Side-chain chemistry of a nanobody against a DsrE family protein

The target, a DsrE family protein or one domain of it: MSSKLLVIIASGERETARTGLMYARNALRNGWMEDVKVVFFGPSESLVVEDDEVAGMARDVALAGESFACKAISDREGLSEGIGRLGVKVEYVGSIISNLIKDGYAPMVW

The starting binder, a nanobody (VHH): DVQLQESGGGLVQAGGSLRLSCAASGSTSSIIIMGWWRQAPGKEREFVARINRGGFTGLADSVKGRFTISIDSAENTLALQMNRLKPEDTAVYYCFALDDDVYWGQGTQVTVSS

Modelled complex:
């Protein structure tokens, strides 16, 4: 059973995104999982820049691990600088997600 | 409050090694994560490595296989062993510690020449 977690935050719905980020943050901080990677992929990329609480949670998660946001969406929407300031890497995430799953990260989507 | 002091930075040729240290003092018993971030000139800070109380480590993909993070809990000293250094590893390296708050060191310069 995998002890490595890939948390994909896709939703632009604030409470859904918050819940996923809360779990990711706690799993990292409490050592519940060997590693947690977080990827923002979808409407969440606007939300994470626009909502101060979600931004703060994203910063907290990015502090203790690698976090990514989709470059195609972030660049198109003009969000890349704001996302980068949270400590989140703006990258093309398709291959990143695929390689993490191949490396045994258990995926979950919020 | 937690105070962090880094040491071990410097100039090294590509392919070389450095060992960074970070000594934690003050209210250290509640620290749950320690680690390293780095900032290259003109770039955002990026995650390098962390270690939690359970001893689980996480490293950025760009440094996996080259860097090792460890902690001497008796000395409250975090170490980052950096091997096979590349020019792109040139940055100011910052130690961090996390309890309910985040604490940062002053940073130590690592310069890797080609």
């Amino acid at each position: 059973m995998s002890s490595k977690l890939l948390v994909i935050i896709a939703s632009g719905e604030r409470e859904t995104a918050r819940t996923g980020l809360m779990y990711a943050r706690n799993a990292l901080r409490n050592g519940w999982m060997e590693d947690v990677k977080v990827v923002f992929f979808g409407p969440s990329e606007s939300l994470v820049v626009e909502d101060d609480e979600v931004a703060g949670m994203a910063r907290d998660v990015a502090l203790a691990g690698e976090s990514f946001a989709c470059k195609a969406i972030s660049d198109r929407e003009g969000l890349s600088e704001g996302i980068g300031r949270l400590g989140v890497k703006v990258e093309y995430v398709g291959s990143i997600i695929s390689n993490l799953i191949k490396d045994g990260y258990a995926p979950m989507v919020w | 409050d937690v105070q962090l002091q880094e040491s071990g930075g410097g100039l090294v040729q590509a392919g070389g090694s450095l060992r960074l240290s970070c000594a934690a003092s003050g209210s250290t018993s509640s620290i749950i994560i320690m680690g390293w971030w780095r900032q290259a000139p003109g770039k955002e800070r990026e995650f390098v490595a962390r270690i939690n109380r359970g001893g689980f480590t996480g490293l950025a993909d760009s440094v996996k296989g080259r860097f090792t993070i460890s902690i001497d809990s008796a000395e409250n000293t975090l170490a980052l062993q950096m091997n096979r250094l590349k020019p792109e590893d040139t940055a100011v390296y910052y130690c961090f510690a996390l309890d309910d708050d985040v604490y940062w060191g002053q940073g130590t310069q690592v310069t890797v020449s080609s």

The site comprised the target's helical residues L28 to N30 and A62 to A64, strand residue D35, and loop residues including G31, M33, E34, G65 and E66. The nanobody met it with its three CDR loops and part of its framework, and is numbered sequentially along its chain, not by an antibody scheme. Every structure and outcome here is a prediction, and nothing was measured. Each candidate was built on the current lead, initially the starting binder, and compared with it.

1. I32L/L98F/V102G was predicted to bind far worse. In the starting binder, I32 in CDR1 had rested against the target's R29, L98 in CDR3 against R29 and L63, and V102 against L63. The candidate could not be placed reliably, so its own contacts were unknown. Glycine removed a nonpolar side chain and phenylalanine added bulk, either of which could have disturbed the fit around L63.

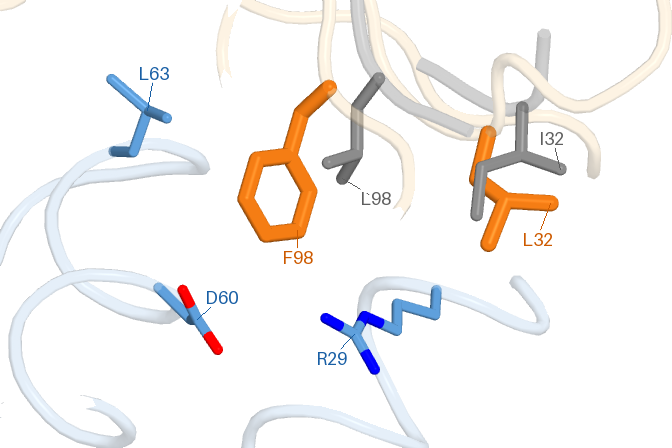
The binder's L98F and I32L beside target R29, D60 and L63, with old side chains gray, new ones orange and target residues blue. Only one of the repeated predictions is pictured each time, with dashes for its possible hydrogen bonds; the text follows the consensus of the predictions, so the two can differ.

2. L59W/F96L was predicted to bind worse, with no dependable model of the complex. The binder's L59 in CDR2 had only grazed target K37, whereas F96 in CDR3 had lain against L63. Losing the broad aromatic face at 96 was a plausible cause, though the large tryptophan may also have interfered.

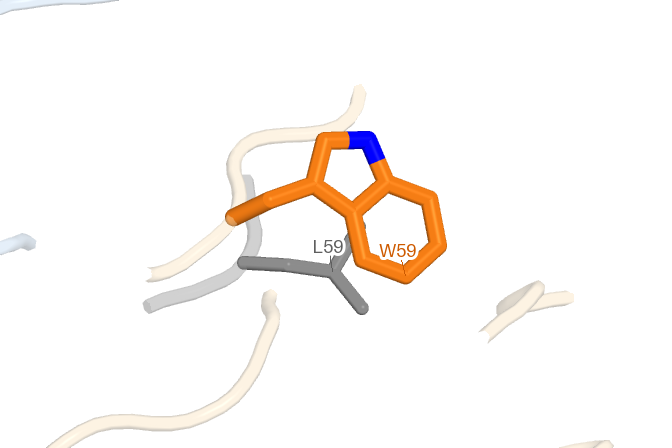
The binder's L59W, with no target residue near enough to be drawn.

3. For F96Y/L98F, predicted binding was far worse, and the binding mode was uncertain. Both binder positions had contacted target L63, and L98 had also reached R29. One substitution added a polar hydroxyl and the other a rigid ring, so the area around L63 may have had little room for additions.

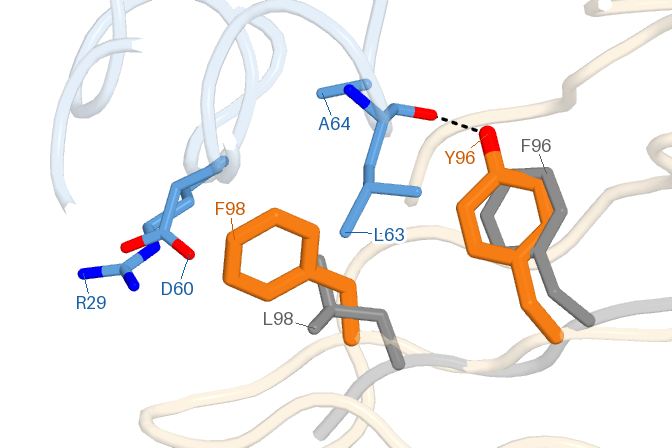
The binder's L98F and F96Y with target R29, D60, L63 and A64.

4. I33L/F96L was also predicted to bind far worse. The binder's I33 in CDR1 had packed against target R29 and A64, and F96 against L63, but no trustworthy arrangement emerged for the two leucines. Both substitutions kept the side chains hydrophobic, which suggested that shape mattered at one or both positions.

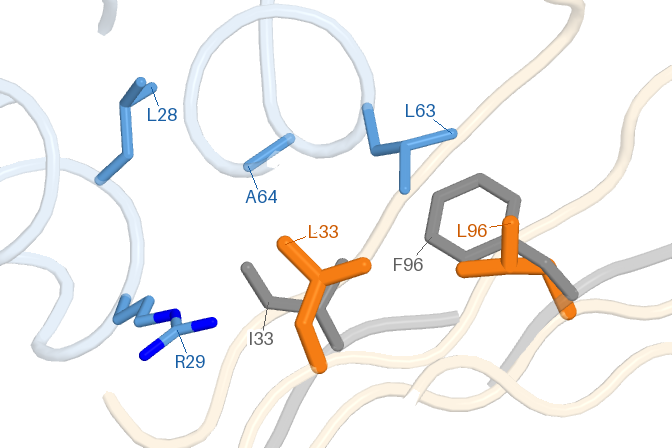
The binder's I33L and F96L with target L28, R29, L63 and A64.

5. R50N/N52F/L98Q gave a candidate predicted to bind far worse, without a clear position on the target. The binder's R50 in CDR2 had formed a salt bridge with target D35 and had both packed against A64 and hydrogen-bonded to its backbone. Asparagine has neither arginine's reach nor its charge. The candidate also put a ring at 52, which had lightly brushed target L28 and G31, and a polar amide at 98, next to L63, so no single cause could be assigned.

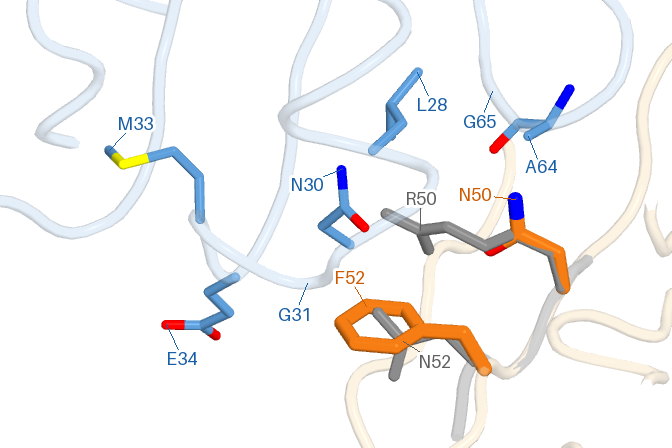
The binder's R50N and N52F laid onto the earlier design's pose, near target L28, G31, M33, E34 and A64.

6. G54K/L98I was predicted to bind better and became the current lead. The binder's G54 in CDR2 had made no lasting contact, whereas K54 lay against target G31 and hydrogen-bonded to its backbone. I98 kept the contact with target L63 but not that with R29. Elsewhere, binder I33 lost touch with A64, and binder D61 no longer sat close to the like-charged E66 of the target. The new hydrogen bond and the eased repulsion could both have helped, but the two substitutions were not tested apart.

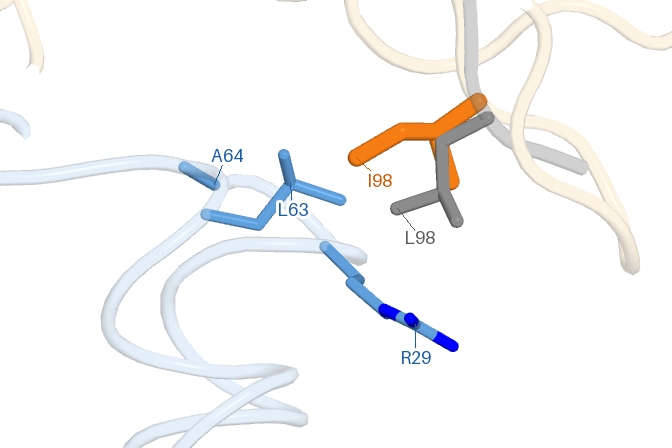
The binder's L98I with target R29, L63 and A64.

7. With R50T/F96D, binding was predicted to be far worse, and no reliable complex was obtained. Threonine was too short and uncharged to replace the salt bridge from binder R50 to target D35. Aspartate put a charge where F96 had covered target L63, and burying a charge against a hydrocarbon side chain is generally costly. Either could have explained the result.

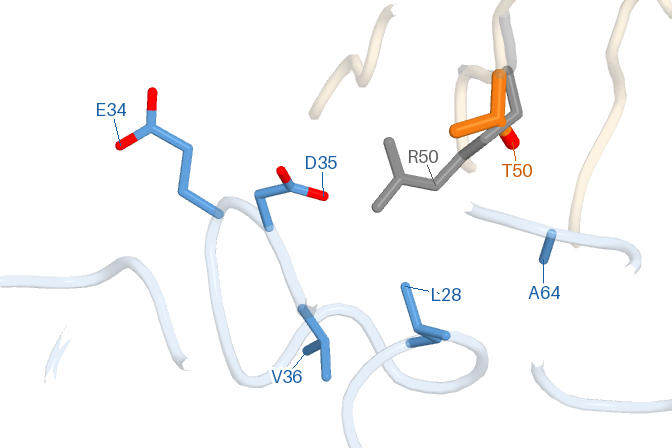
The binder's R50T laid onto the earlier design's pose, with target L28, E34, D35, V36 and A64.

8. I33E/N52L/I98E was predicted to bind far worse. In the current lead, I33 had contacted target R29, I98 had contacted L63, and N52 had skimmed L28 and G31. A glutamate might in principle pair with R29, but the candidate's placement was too uncertain to show any such bridge. Replacing two hydrophobic side chains with charged ones probably cost packing, and the leucine's role was unresolved.

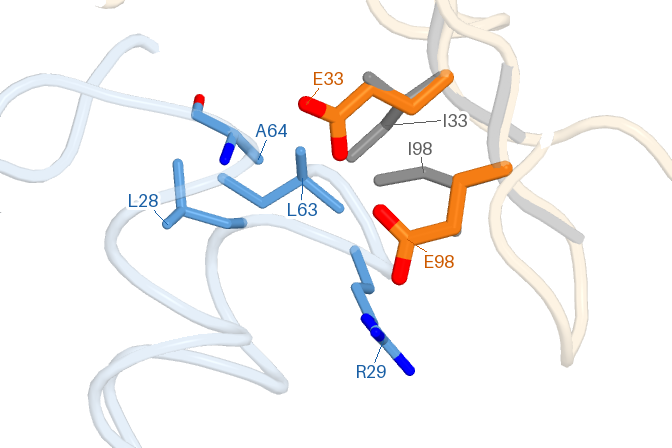
The binder's I98E and I33E laid onto the earlier design's pose, with target L28, R29, L63 and A64.

9. The I32W/I33S candidate was predicted to bind far worse. Both isoleucines had rested on target R29. W32 spread across R25, L28, R29 and A64, while the small S33 scarcely reached A64. The binder shifted on the target, and although its I98 gained contact with A64, framework W37 lost its hydrogen bond to the L63 backbone and framework F47 left A64 and G65. Wider contact at one position apparently did not repay these losses.

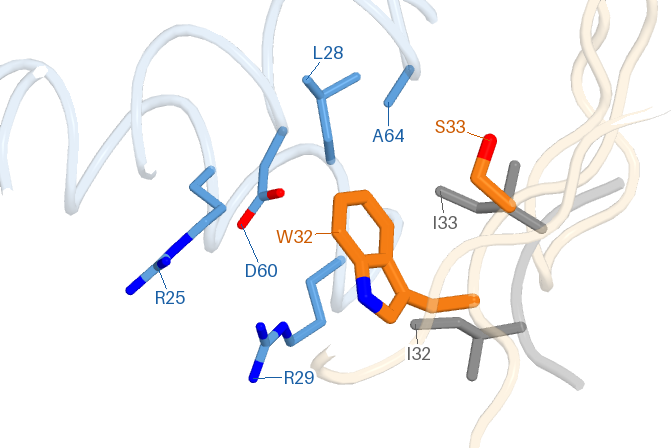
The binder's I32W and I33S with target R25, L28, R29, D60 and A64.

10. I32V/N52A/D100E was predicted to bind better, and all three substitutions were carried forward. The smaller V32 still packed against target R29, A52 only grazed L28, and position 100 in CDR3 had no stable contact before or after. The gains appeared in the binder's neighboring residues, as I33 now met target L28 and A64 and R50 also met L28. Binder F47 lost its packing with E66, and K54 its packing with G31. Trimming 32 and 52 may have let the binder settle closer around L28.

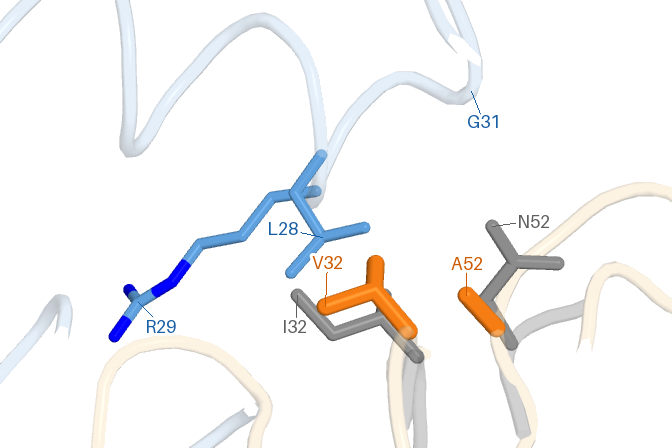
The binder's I32V and N52A with target L28, R29 and G31.

11. V32I/R50H/F56Y was predicted to bind far worse and yielded no credible placement. The current lead's V32 had contacted target R29, and F56 in CDR2 had covered G31, M33 and E34. Its R50 had packed against L28 and A64, bridged to D35 and hydrogen-bonded to the backbone of E34 and A64. Histidine, shorter and mostly neutral, was unlikely to reproduce that network, making it the main suspect among the three.

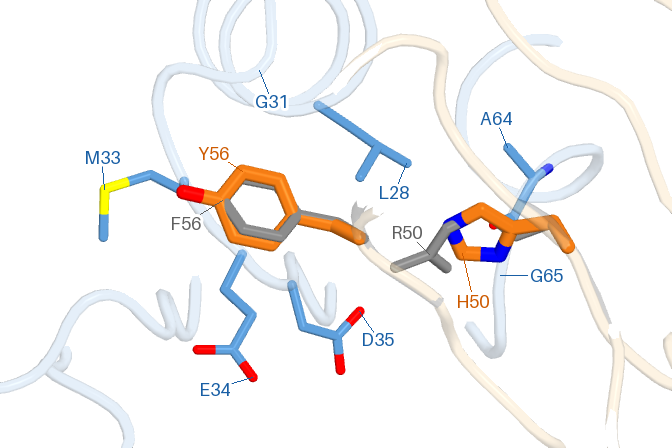
The binder's R50H and F56Y laid onto the earlier design's pose, near target L28, G31, M33, E34, D35 and A64.

12. Predicted binding for I33L/D99N was far worse. The binder's I33 had touched target L28, R29 and A64, but L33 kept only A64. Position 99 in CDR3 brushed R29 as either residue. The binder also lost the packing of V32 on R29 and R53 on N30, along with the K54 hydrogen bond to G31. Leucine branches farther from the backbone than isoleucine and seemed to fit less well, though removing a negative charge near R29 may have contributed.

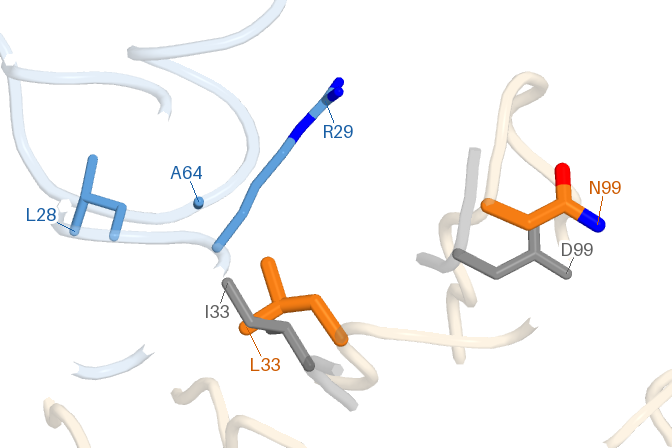
The binder's I33L and D99N with target L28, R29 and A64.

13. A52T/D101N was predicted to bind better and took over as the current lead. T52 packed against target L28, which alanine had hardly reached, while position 101 in CDR3 remained without a consistent contact. Binder K54 regained its packing on G31, and R53 lost contact with N30. Threonine's short, branched side chain plausibly filled the space beside L28, although an indirect effect of removing the charge at 101 could not be excluded.

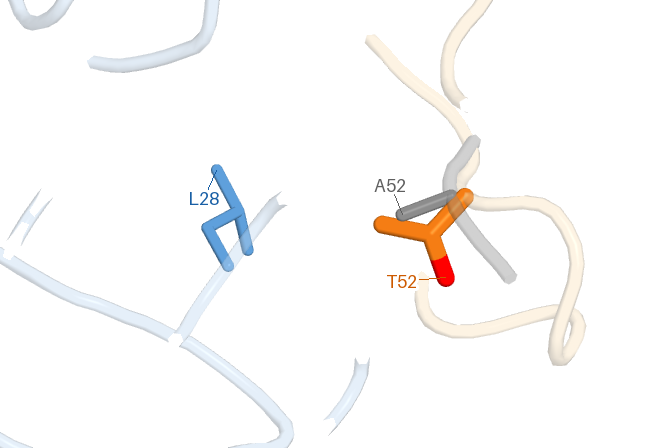
The binder's A52T beside target L28.

14. I33Y/R50N was predicted to bind far worse, and its orientation on the target was unresolved. The binder's I33 and R50 had shared target L28 and A64, with I33 also touching R29 and R50 bridging to D35. A bulky ring at 33 and a short neutral amide at 50 probably disrupted this shared patch.

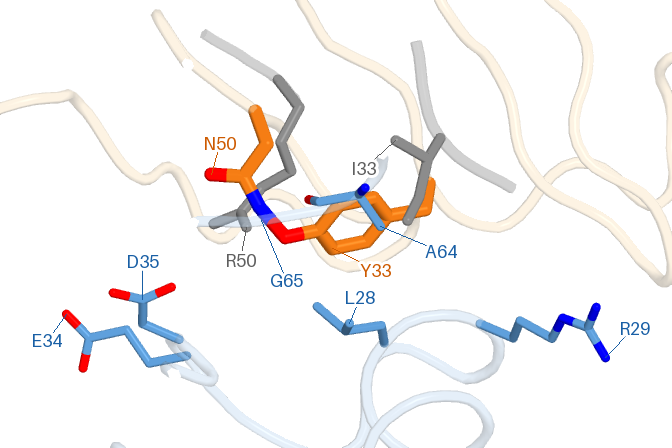
The binder's I33Y and R50N with target L28, R29, E34, D35, A64 and G65.

15. V32E/F56N produced a candidate predicted to bind far worse. E32 exchanged packing for a salt bridge with target R29. N56 touched G31 and hydrogen-bonded to the M33 backbone, in place of the ring's packing on M33 and E34. Meanwhile, binder I33 lost L28 and A64, R50 lost L28, and D61 again approached the target's negative E66. Exposed polar bonds compete with water, and here they apparently failed to offset the lost packing.

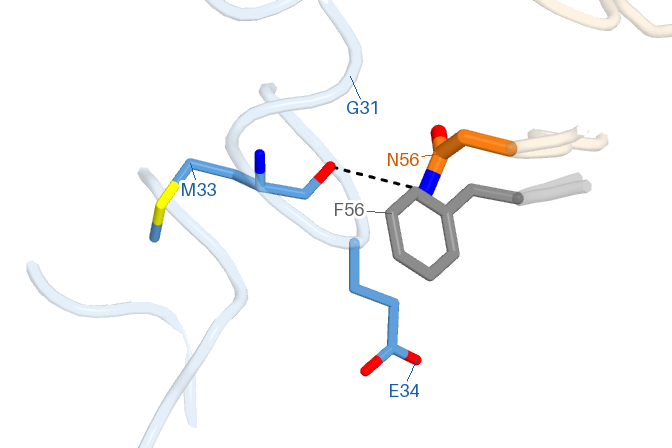
The binder's F56N with target G31, M33 and E34.

16. F96Y/V102L was predicted to bind worse. Both new side chains still lay against target L63, and Y96 added a hydrogen bond to its backbone, so the contacts did not explain the decline. Crowding, or the cost of stripping water from the hydroxyl, remained possibilities.

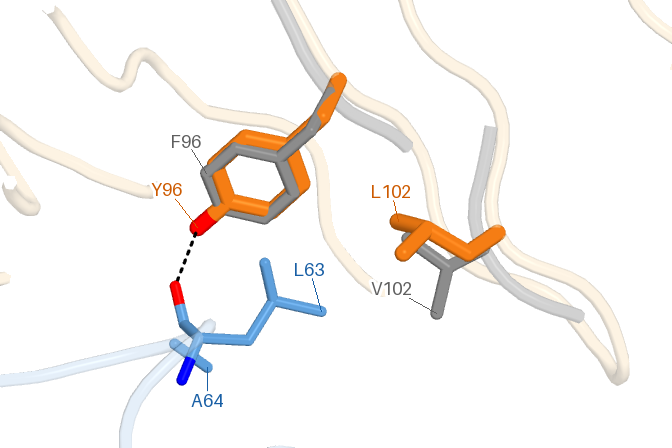
The binder's F96Y and V102L with target L63 and A64.

17. V32I/T52N, which restored two starting residues, was predicted to bind worse. I32 still met target R29, but N52 only skimmed L28 and G31. Binder I33 lost L28 and A64, and R50 lost L28, while W37 picked up target G87. These losses mirrored the gains of candidate 10, supporting the inference that positions 32 and 52 together tuned the fit around L28.

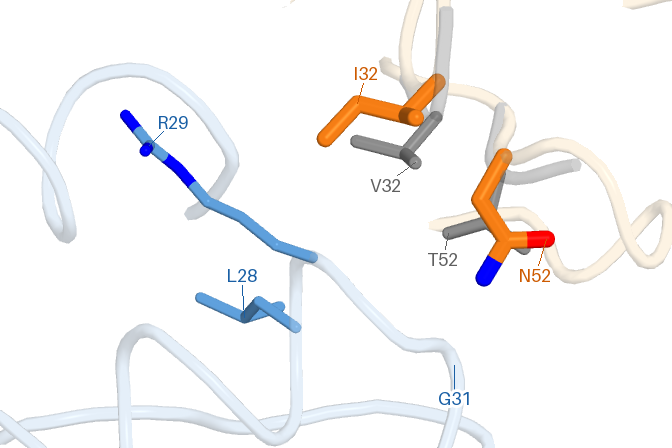
The binder's T52N and V32I with target L28, R29 and G31.

18. F56Y/I98V was predicted to bind about as well as the current lead, which was retained. Y56 kept the ring's contacts with target M33 and E34 and added G31. The shorter V98 only grazed R29 and L63, both of which I98 had packed against in this lead. The substitutions were either individually neutral or offset each other, and the tolerance of tyrosine here strengthened the suspicion of R50H in candidate 11.

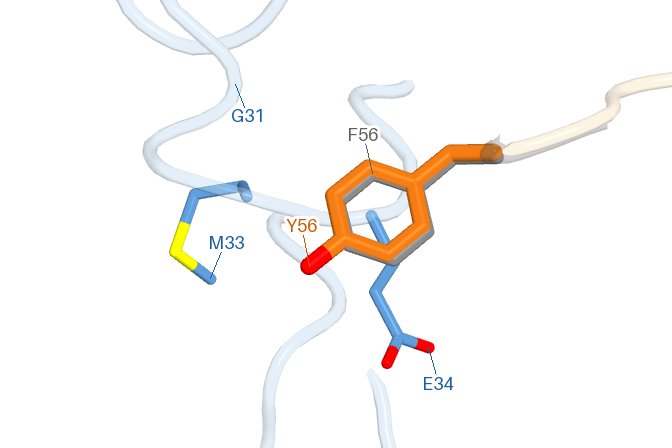
The binder's F56Y with target G31, M33 and E34.

The best design was candidate 13, carrying I32V/N52T/G54K/L98I/D100E/D101N relative to the start. It was predicted to bind far better than the starting binder, and its interface was modelled with confidence.

Its sequence: DVQLQESGGGLVQAGGSLRLSCAASGSTSSIVIMGWWRQAPGKEREFVARITRKGFTGLADSVKGRFTISIDSAENTLALQMNRLKPEDTAVYYCFAIDENVYWGQGTQVTVSS

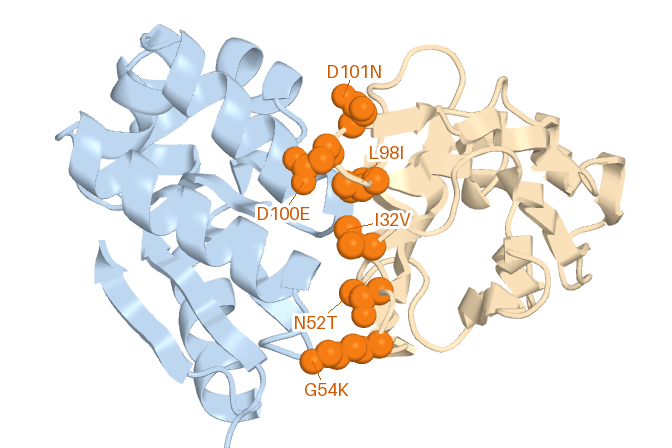
The whole final complex, with the target pale blue, the binder pale orange and side chains that differ from the start as orange spheres.

The predictions favored a binder that enclosed target L63 with hydrophobic side chains: aromatic W37, F96 and W104, and compact I98 and V102. Binder W37 also hydrogen-bonded to the L63 backbone, while F47, A60 and D61 held the stretch from target A64 to E66. Around target L28, R29 and A64, the preferred set was a small valine at 32, isoleucine at 33, threonine at 52 and arginine at 50, whose length and charge also served target D35. Along the target's G31 to E34 loop, the predictions favored lysine at 54 and an aromatic ring at 56.

Every candidate that replaced I33, R50 or F96 was predicted to bind worse, although each carried other substitutions too. The predictions likewise argued against large rings at binder positions 32 and 98, and against trading close nonpolar packing for charged or polar groups, even where a new salt bridge or hydrogen bond formed.